A glutamate, flanked by a lysine and a leucine where a loop gives way to a strand, is our landmark on this target, an HTH CENPB-type domain-containing protein from Bacteroidota.

Here is the target sequence: MAIPTNITREHVLRAIQRVDREGIPPRRNSRKWFLEYDKELYPVKLLISWANEFANGEELDSDPNVFILDMARKYLESLDFTIVNIALTKH

And here is the nanobody we started from: QLQLVESGGGLVQAGGSLRLSCTASGSDFVMGWFRQGPGKEREFVAVIGSNNVFTYYVDSVKGRFTISRDNAKNTLYLQMNSLKSEDTAVYYCAALGPKGSSGTYYWGKGTRVTVSS

Every structure and every change in binding you will meet was computed, not measured. Numbering runs sequentially along each chain, with no antibody scheme. Substitutions were always in the binder, and each mutant was built on the current lead, the best design up to that point.

## Mutant 1

We began with N51->R + Y56->I, in and just after the binder's CDR2 loop. Predicted binding surpassed that of the starting design, which had no reliable placement on the target.

The new arginine made a salt bridge with target D20, lay against E40, and hydrogen-bonded to Y42 and the D38 backbone. The isoleucine rested on target F34 and I86. A positive charge among acids and a hydrocarbon among hydrophobes both made chemical sense, though we cannot divide the credit. Both were carried forward.

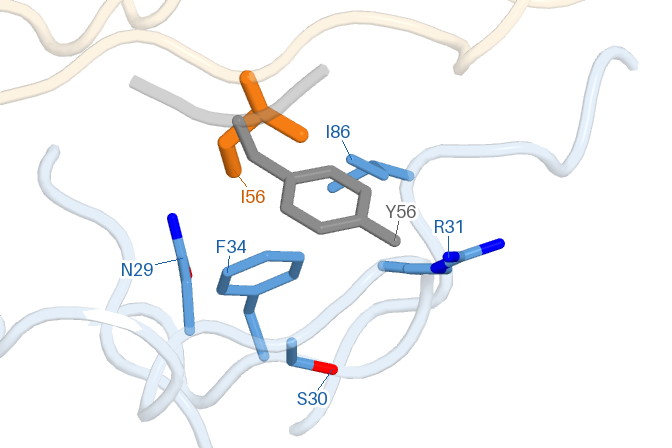
Y56->I is shown near target N29, R31, F34 and I86, with the old side chain gray, the new one orange and target residues blue. Dashes in these pictures mark polar contacts in a single prediction; the text follows the consensus of the predictions, so the two can differ.

## Mutant 2

Next came S102->I + Y105->L, in CDR3. Carrying these, the nanobody was predicted to be a weaker binder than the current lead.

The serine and tyrosine had hydrogen-bonded to the target backbone at I83 and I86, respectively. Neither replacement side chain could do that, which may be why the complex could no longer be modelled with confidence.

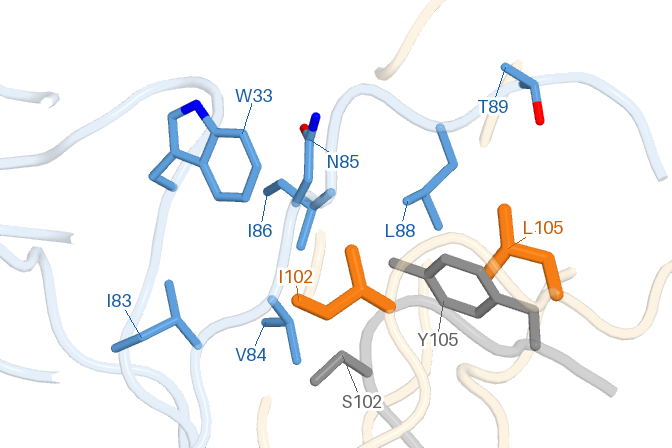
S102->I + Y105->L is shown with target W33, I83, V84, I86 and L88.

## Mutant 3

S50->D + G103->I altered both CDR2 and CDR3. In the model, this mutant seemed to bind less strongly than the current lead.

The aspartate lay against target K39, and the isoleucine reached target E36 and V84, where glycine had made only glancing contact. But the binder shifted, its F44 leaving target A87 and its I56 leaving target I86. Those losses may have outweighed the local gains.

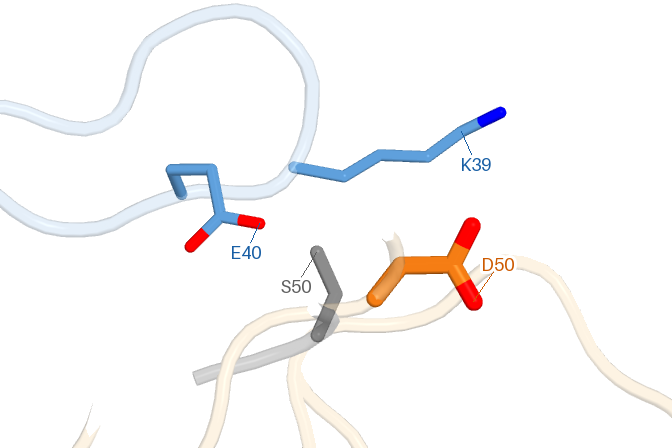
S50->D is shown beside target K39 and E40.

## Mutant 4

With S50->A + I56->Y, predicted binding far surpassed that of the current lead.

The serine had hydrogen-bonded with target K39 and E40, whereas alanine made a single backbone-to-backbone bond with K39. The restored tyrosine traded target I86 for a broader surface of I24, N29, F34 and L41, and hydrogen-bonded to the L41 backbone. A large ring with a polar tip plausibly suited that mixed patch. Remember, though, that the starting design also had this tyrosine, so its value apparently depended on its neighbours. This became the current lead.

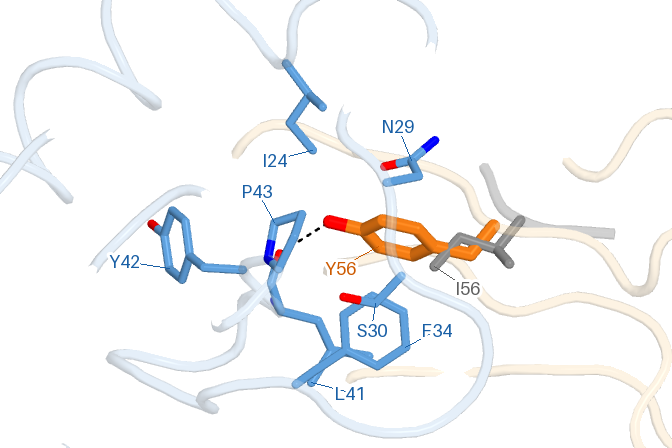
I56->Y is shown among target I24, N29, F34 and L41.

## Mutant 5

A50->G + Y56->T made both positions smaller. The result was expected to be a far weaker binder than the current lead.

Glycine kept the backbone bond to target K39, but threonine only brushed target S30, F34 and I86. Binder N52 also lost its bonds to target D20 and E40. Losing the ring's packing was a likely cause, although glycine's flexibility may have contributed.

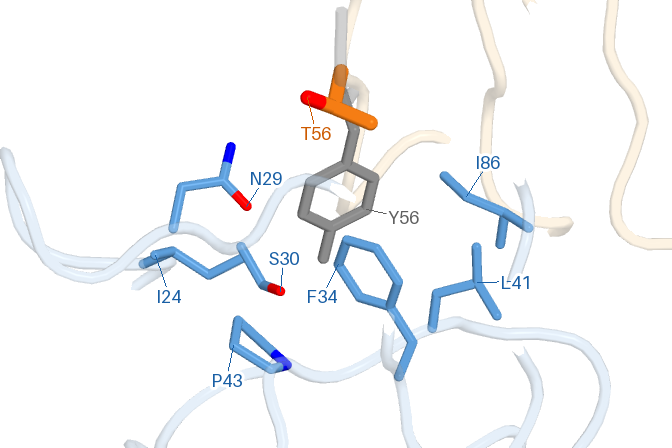
Y56->T is shown with target I24, S30, F34, L41 and I86.

## Mutant 6

V30->I + N52->W enlarged a residue each in CDR1 and CDR2. By prediction, this mutant bound much less strongly than the current lead.

Isoleucine kept valine's contacts with target K39 and L41 and added E40. Tryptophan retained a backbone bond to target E40, but lost asparagine's packing there and its hydrogen bond to D20. Binder V53 lost its backbone bond too. Perhaps the bulky ring fitted poorly beside these acids.

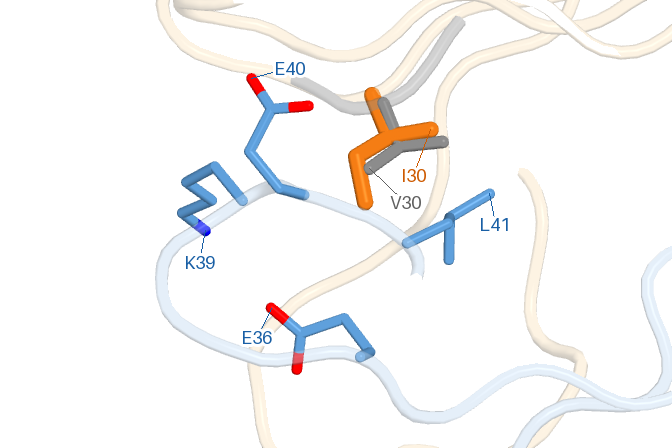
V30->I is shown near target E36, K39, E40 and L41.

## Mutant 7

Then came V47->W + Y56->L, on either side of CDR2. Computed binding trailed that of the current lead.

Valine had rested on target L41, while tryptophan merely grazed I86. Leucine also met target I86, keeping none of tyrosine's contacts. Both positions had thus let go of target L41, which may explain why the binder moved.

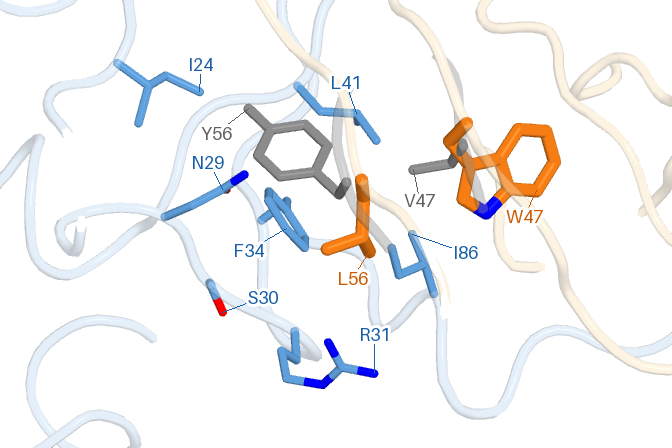
V47->W + Y56->L is shown with target I24, N29, F34, L41 and I86.

## Mutant 8

Carrying F54->S + K99->V, in CDR2 and CDR3, the nanobody was modelled as a weaker binder than the current lead.

Phenylalanine had covered target V19, G23, I24, E40 and Y42. Serine gave up that packing and added hydrogen bonds to target E40 and the L41 backbone, perhaps too little compensation. At binder position 99, only a faint touch on target T82 disappeared.

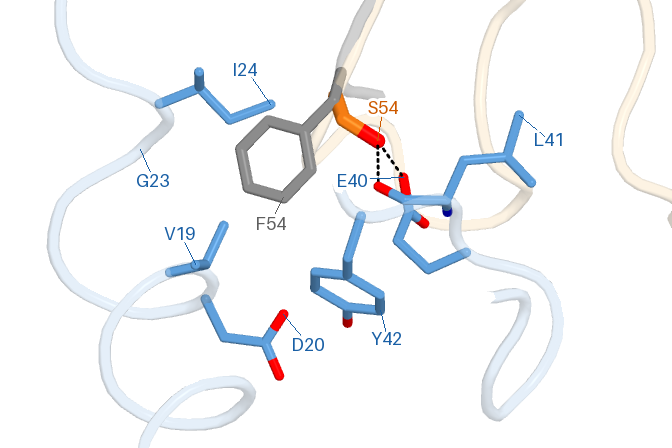
F54->S is shown among target V19, I24, E40, L41 and Y42.

## Mutant 9

The Y56->M + T104->Q mutant appeared, in the prediction, to bind far less strongly than the current lead.

Binder position 104, in CDR3, made no lasting contact either way. Methionine settled on target R31, F34 and I86, abandoning tyrosine's contacts with I24, N29 and L41, while binder N52 lost target D20. The contacts therefore pointed to position 56, without isolating it.

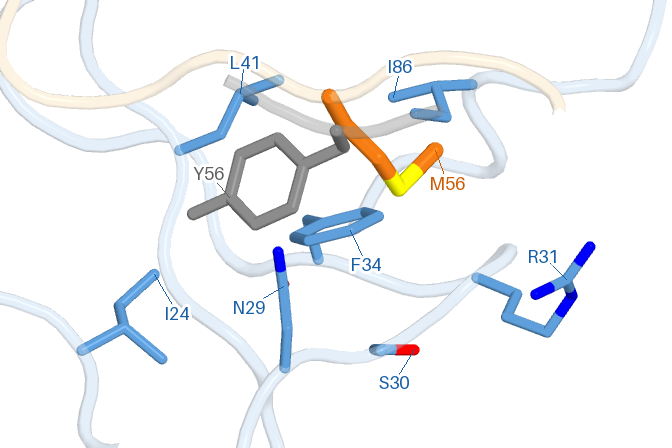
Y56->M is shown with target N29, R31, F34, L41 and I86.

## Mutant 10

Now consider F54->N + Y56->I. Its predicted binding surpassed that of the current lead.

Isoleucine touched the same target residues as methionine had: R31, F34 and I86. This time, however, the asparagine picked up tyrosine's former partners, lying against target I24 and hydrogen-bonding to N29 and the L41 backbone. Binder T55 added a backbone bond to target N29. My reading is that the two positions shared out work that tyrosine had done alone. Both substitutions were kept in the new lead.

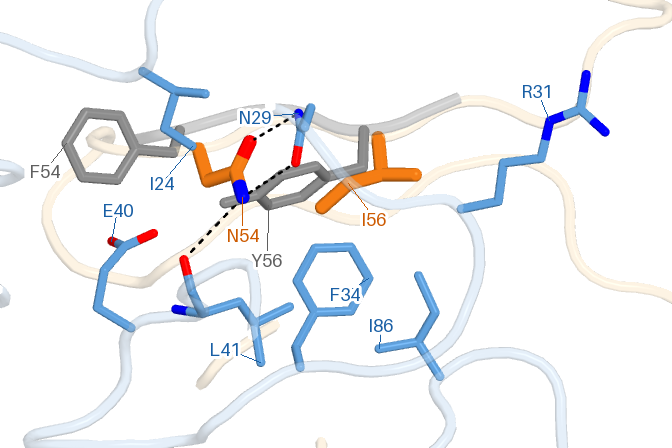
F54->N + Y56->I is shown with target I24, N29, R31, F34, L41 and I86.

## Mutant 11

With V53->I + N54->F, the nanobody was predicted to be a much weaker binder than the current lead.

Isoleucine still touched target E40, but lost valine's backbone bond to it and the contact with V19. Phenylalanine lay on target I24 and E40 with none of asparagine's hydrogen bonds. Extra hydrophobic bulk was apparently a poor exchange for that polar network.

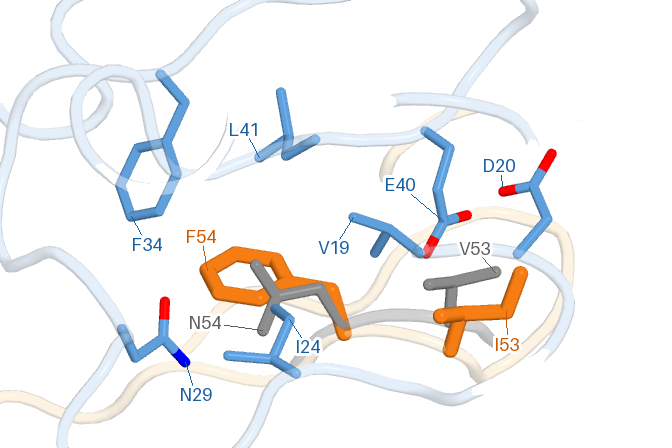
V53->I + N54->F is shown near target V19, I24, N29, E40 and L41.

## Mutant 12

N54->R + L96->F paired a CDR2 change with one at the base of CDR3. In the model, it seemed to bind far less strongly than the current lead.

Arginine formed salt bridges with target D20 and E40, and phenylalanine pressed on target V84, which leucine had only skimmed. Yet asparagine's hydrogen bonds vanished, the binder shifted, and its R51 lost target Y42. A second arginine may have competed for acids already engaged by the first.

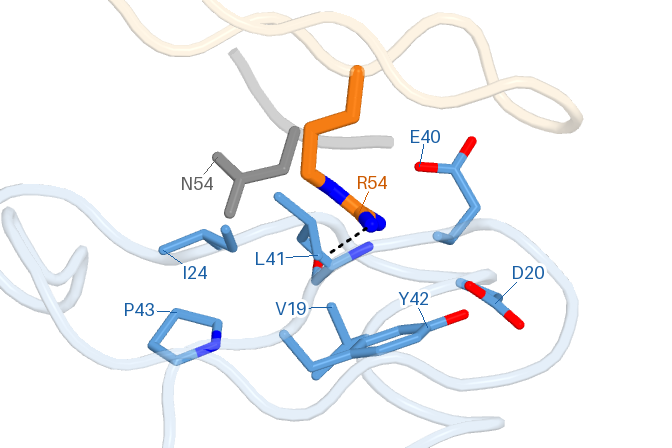
N54->R is shown with target D20, I24, E40 and Y42.

## Mutant 13

For L96->T + G103->A, both in CDR3, computed binding fell short of the current lead's.

Threonine lost leucine's light contact with target E36 and V84. Alanine, like glycine, only grazed the target near L88. Such faint contacts did not really explain the result.

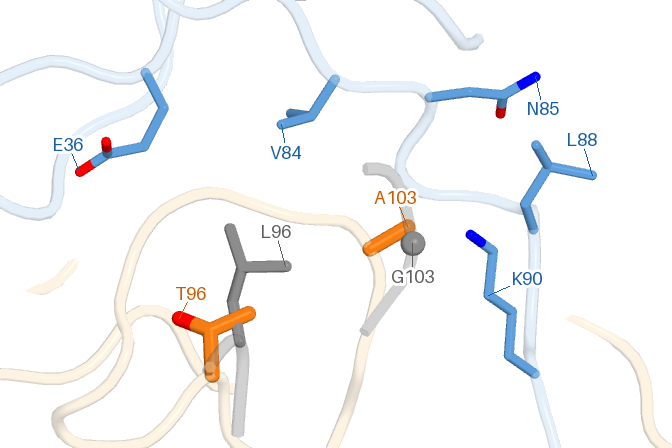
L96->T + G103->A is shown near target E36, V84, L88 and K90.

## Mutant 14

Carrying R51->Y + G103->E, the nanobody was expected to be about as good a binder as the current lead.

Tyrosine held on to target E40 but lost arginine's salt bridges to D20 and D38 and its bond to Y42. Meanwhile, glutamate formed a salt bridge with target K90, and binder S102 gained a backbone bond with target H91. Gains and losses may have cancelled, and neither substitution was kept.

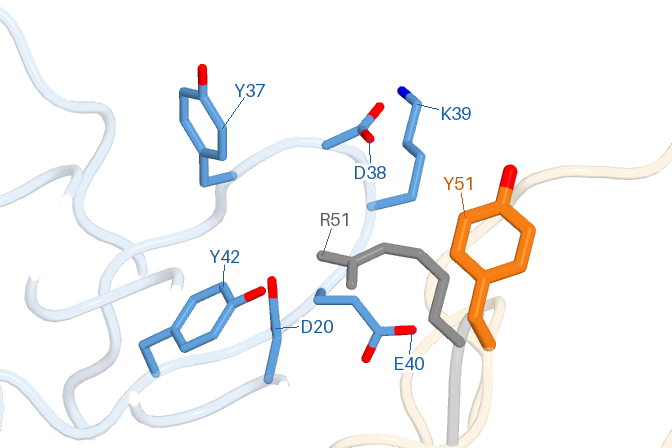
R51->Y is shown among target D20, D38, E40 and Y42.

## Mutant 15

The S102->P + G103->A mutant seemed, by prediction, to bind about as strongly as the current lead.

Both old residues had made only passing contact. Proline now rested on target L88, T89 and K90, and alanine made backbone bonds with L88 and K90. Perhaps ordering the target's tail cost as much as those contacts returned. The lead stayed unchanged.

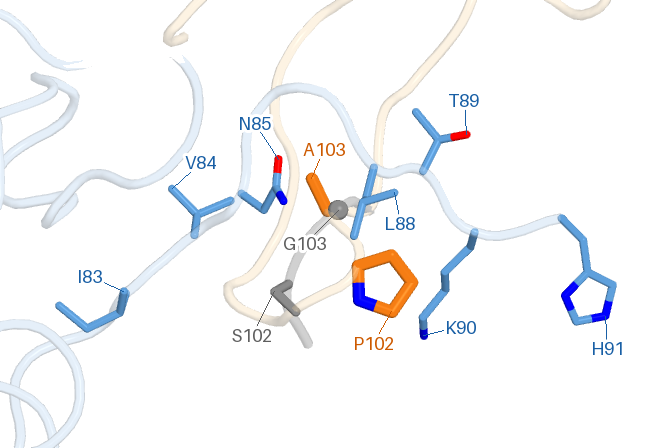
S102->P + G103->A is shown beside target L88, T89, K90 and H91.

## Mutant 16

With G49->Q + Y105->R, in CDR2 and CDR3, modelled binding trailed far behind that of the current lead.

Glutamine reached target E40 and the L41 backbone, but binder A50 and V53 lost their backbone bonds to target K39 and E40. A side chain in glycine's place may have crowded the loop. Arginine, for its part, exchanged tyrosine's packing and hydrogen bond at target I86 for bonds to the N85 and L88 backbone. Either change could have been responsible.

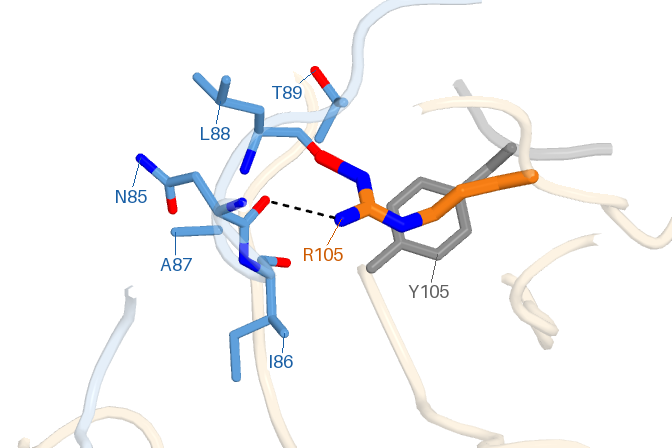
Y105->R is shown with target N85, I86, A87, L88 and T89.

## Mutant 17

R51->S + N54->F, both in CDR2, gave what was predicted to be a far weaker binder than the current lead.

Serine hydrogen-bonded to target E40 but could not replace the salt bridges to D20 and D38. Phenylalanine covered target V19, I24, E40 and Y42, at the expense of asparagine's hydrogen bonds. Removing both sets of polar contacts probably loosened the loop.

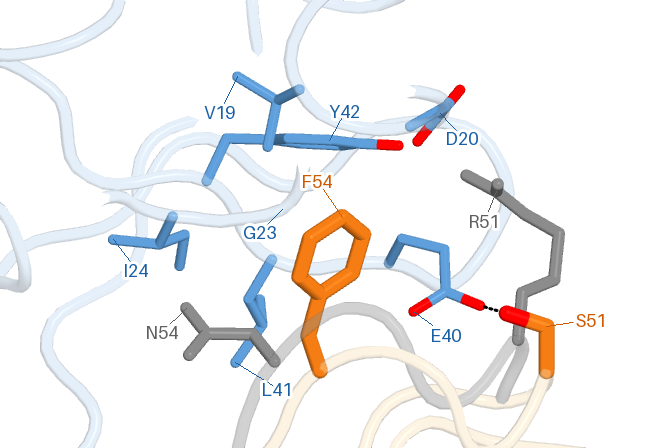
R51->S + N54->F is shown among target V19, D20, I24, E40 and Y42.

## What this target wants

The best design was mutant 10, carrying S50->A + N51->R + F54->N + Y56->I relative to the start. It had a confidently modelled interface and was predicted to bind far better than the starting nanobody.

Here is its sequence: QLQLVESGGGLVQAGGSLRLSCTASGSDFVMGWFRQGPGKEREFVAVIGARNVNTIYVDSVKGRFTISRDNAKNTLYLQMNSLKSEDTAVYYCAALGPKGSSGTYYWGKGTRVTVSS

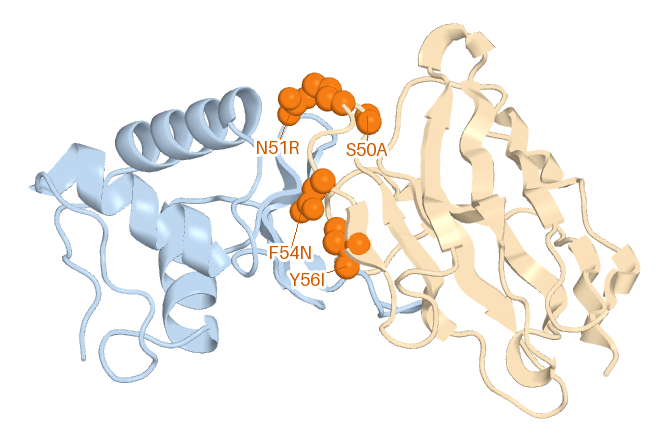
The whole final complex is shown with the target pale blue, the binder pale orange and the side chains that differ from the start as orange spheres.

So what should you take away? The predictions favored a CDR2 whose backbone, from positions 50 to 54, hydrogen-bonded to target K39 and our landmark, E40. They favored small residues at binder positions 49 and 50, and arginine at 51 facing target D20 and D38, although tyrosine there broke even when paired with glutamate at 103.

Binder positions 54 and 56 were best chosen together. Phenylalanine with tyrosine did well, and asparagine with isoleucine did better, supplying hydrogen bonds to target N29 and L41 alongside hydrophobic cover for target F34 and I86. Binder Y105 also held target I86, through both packing and a hydrogen bond.

The predictions went against mutants with added bulk at binder positions 47, 49, 52 or 53, a second arginine at 54, or a replacement for Y105, though each of these came with another substitution. Above all, they favored preserving the hydrogen bonds around target E40 over simply adding contacts.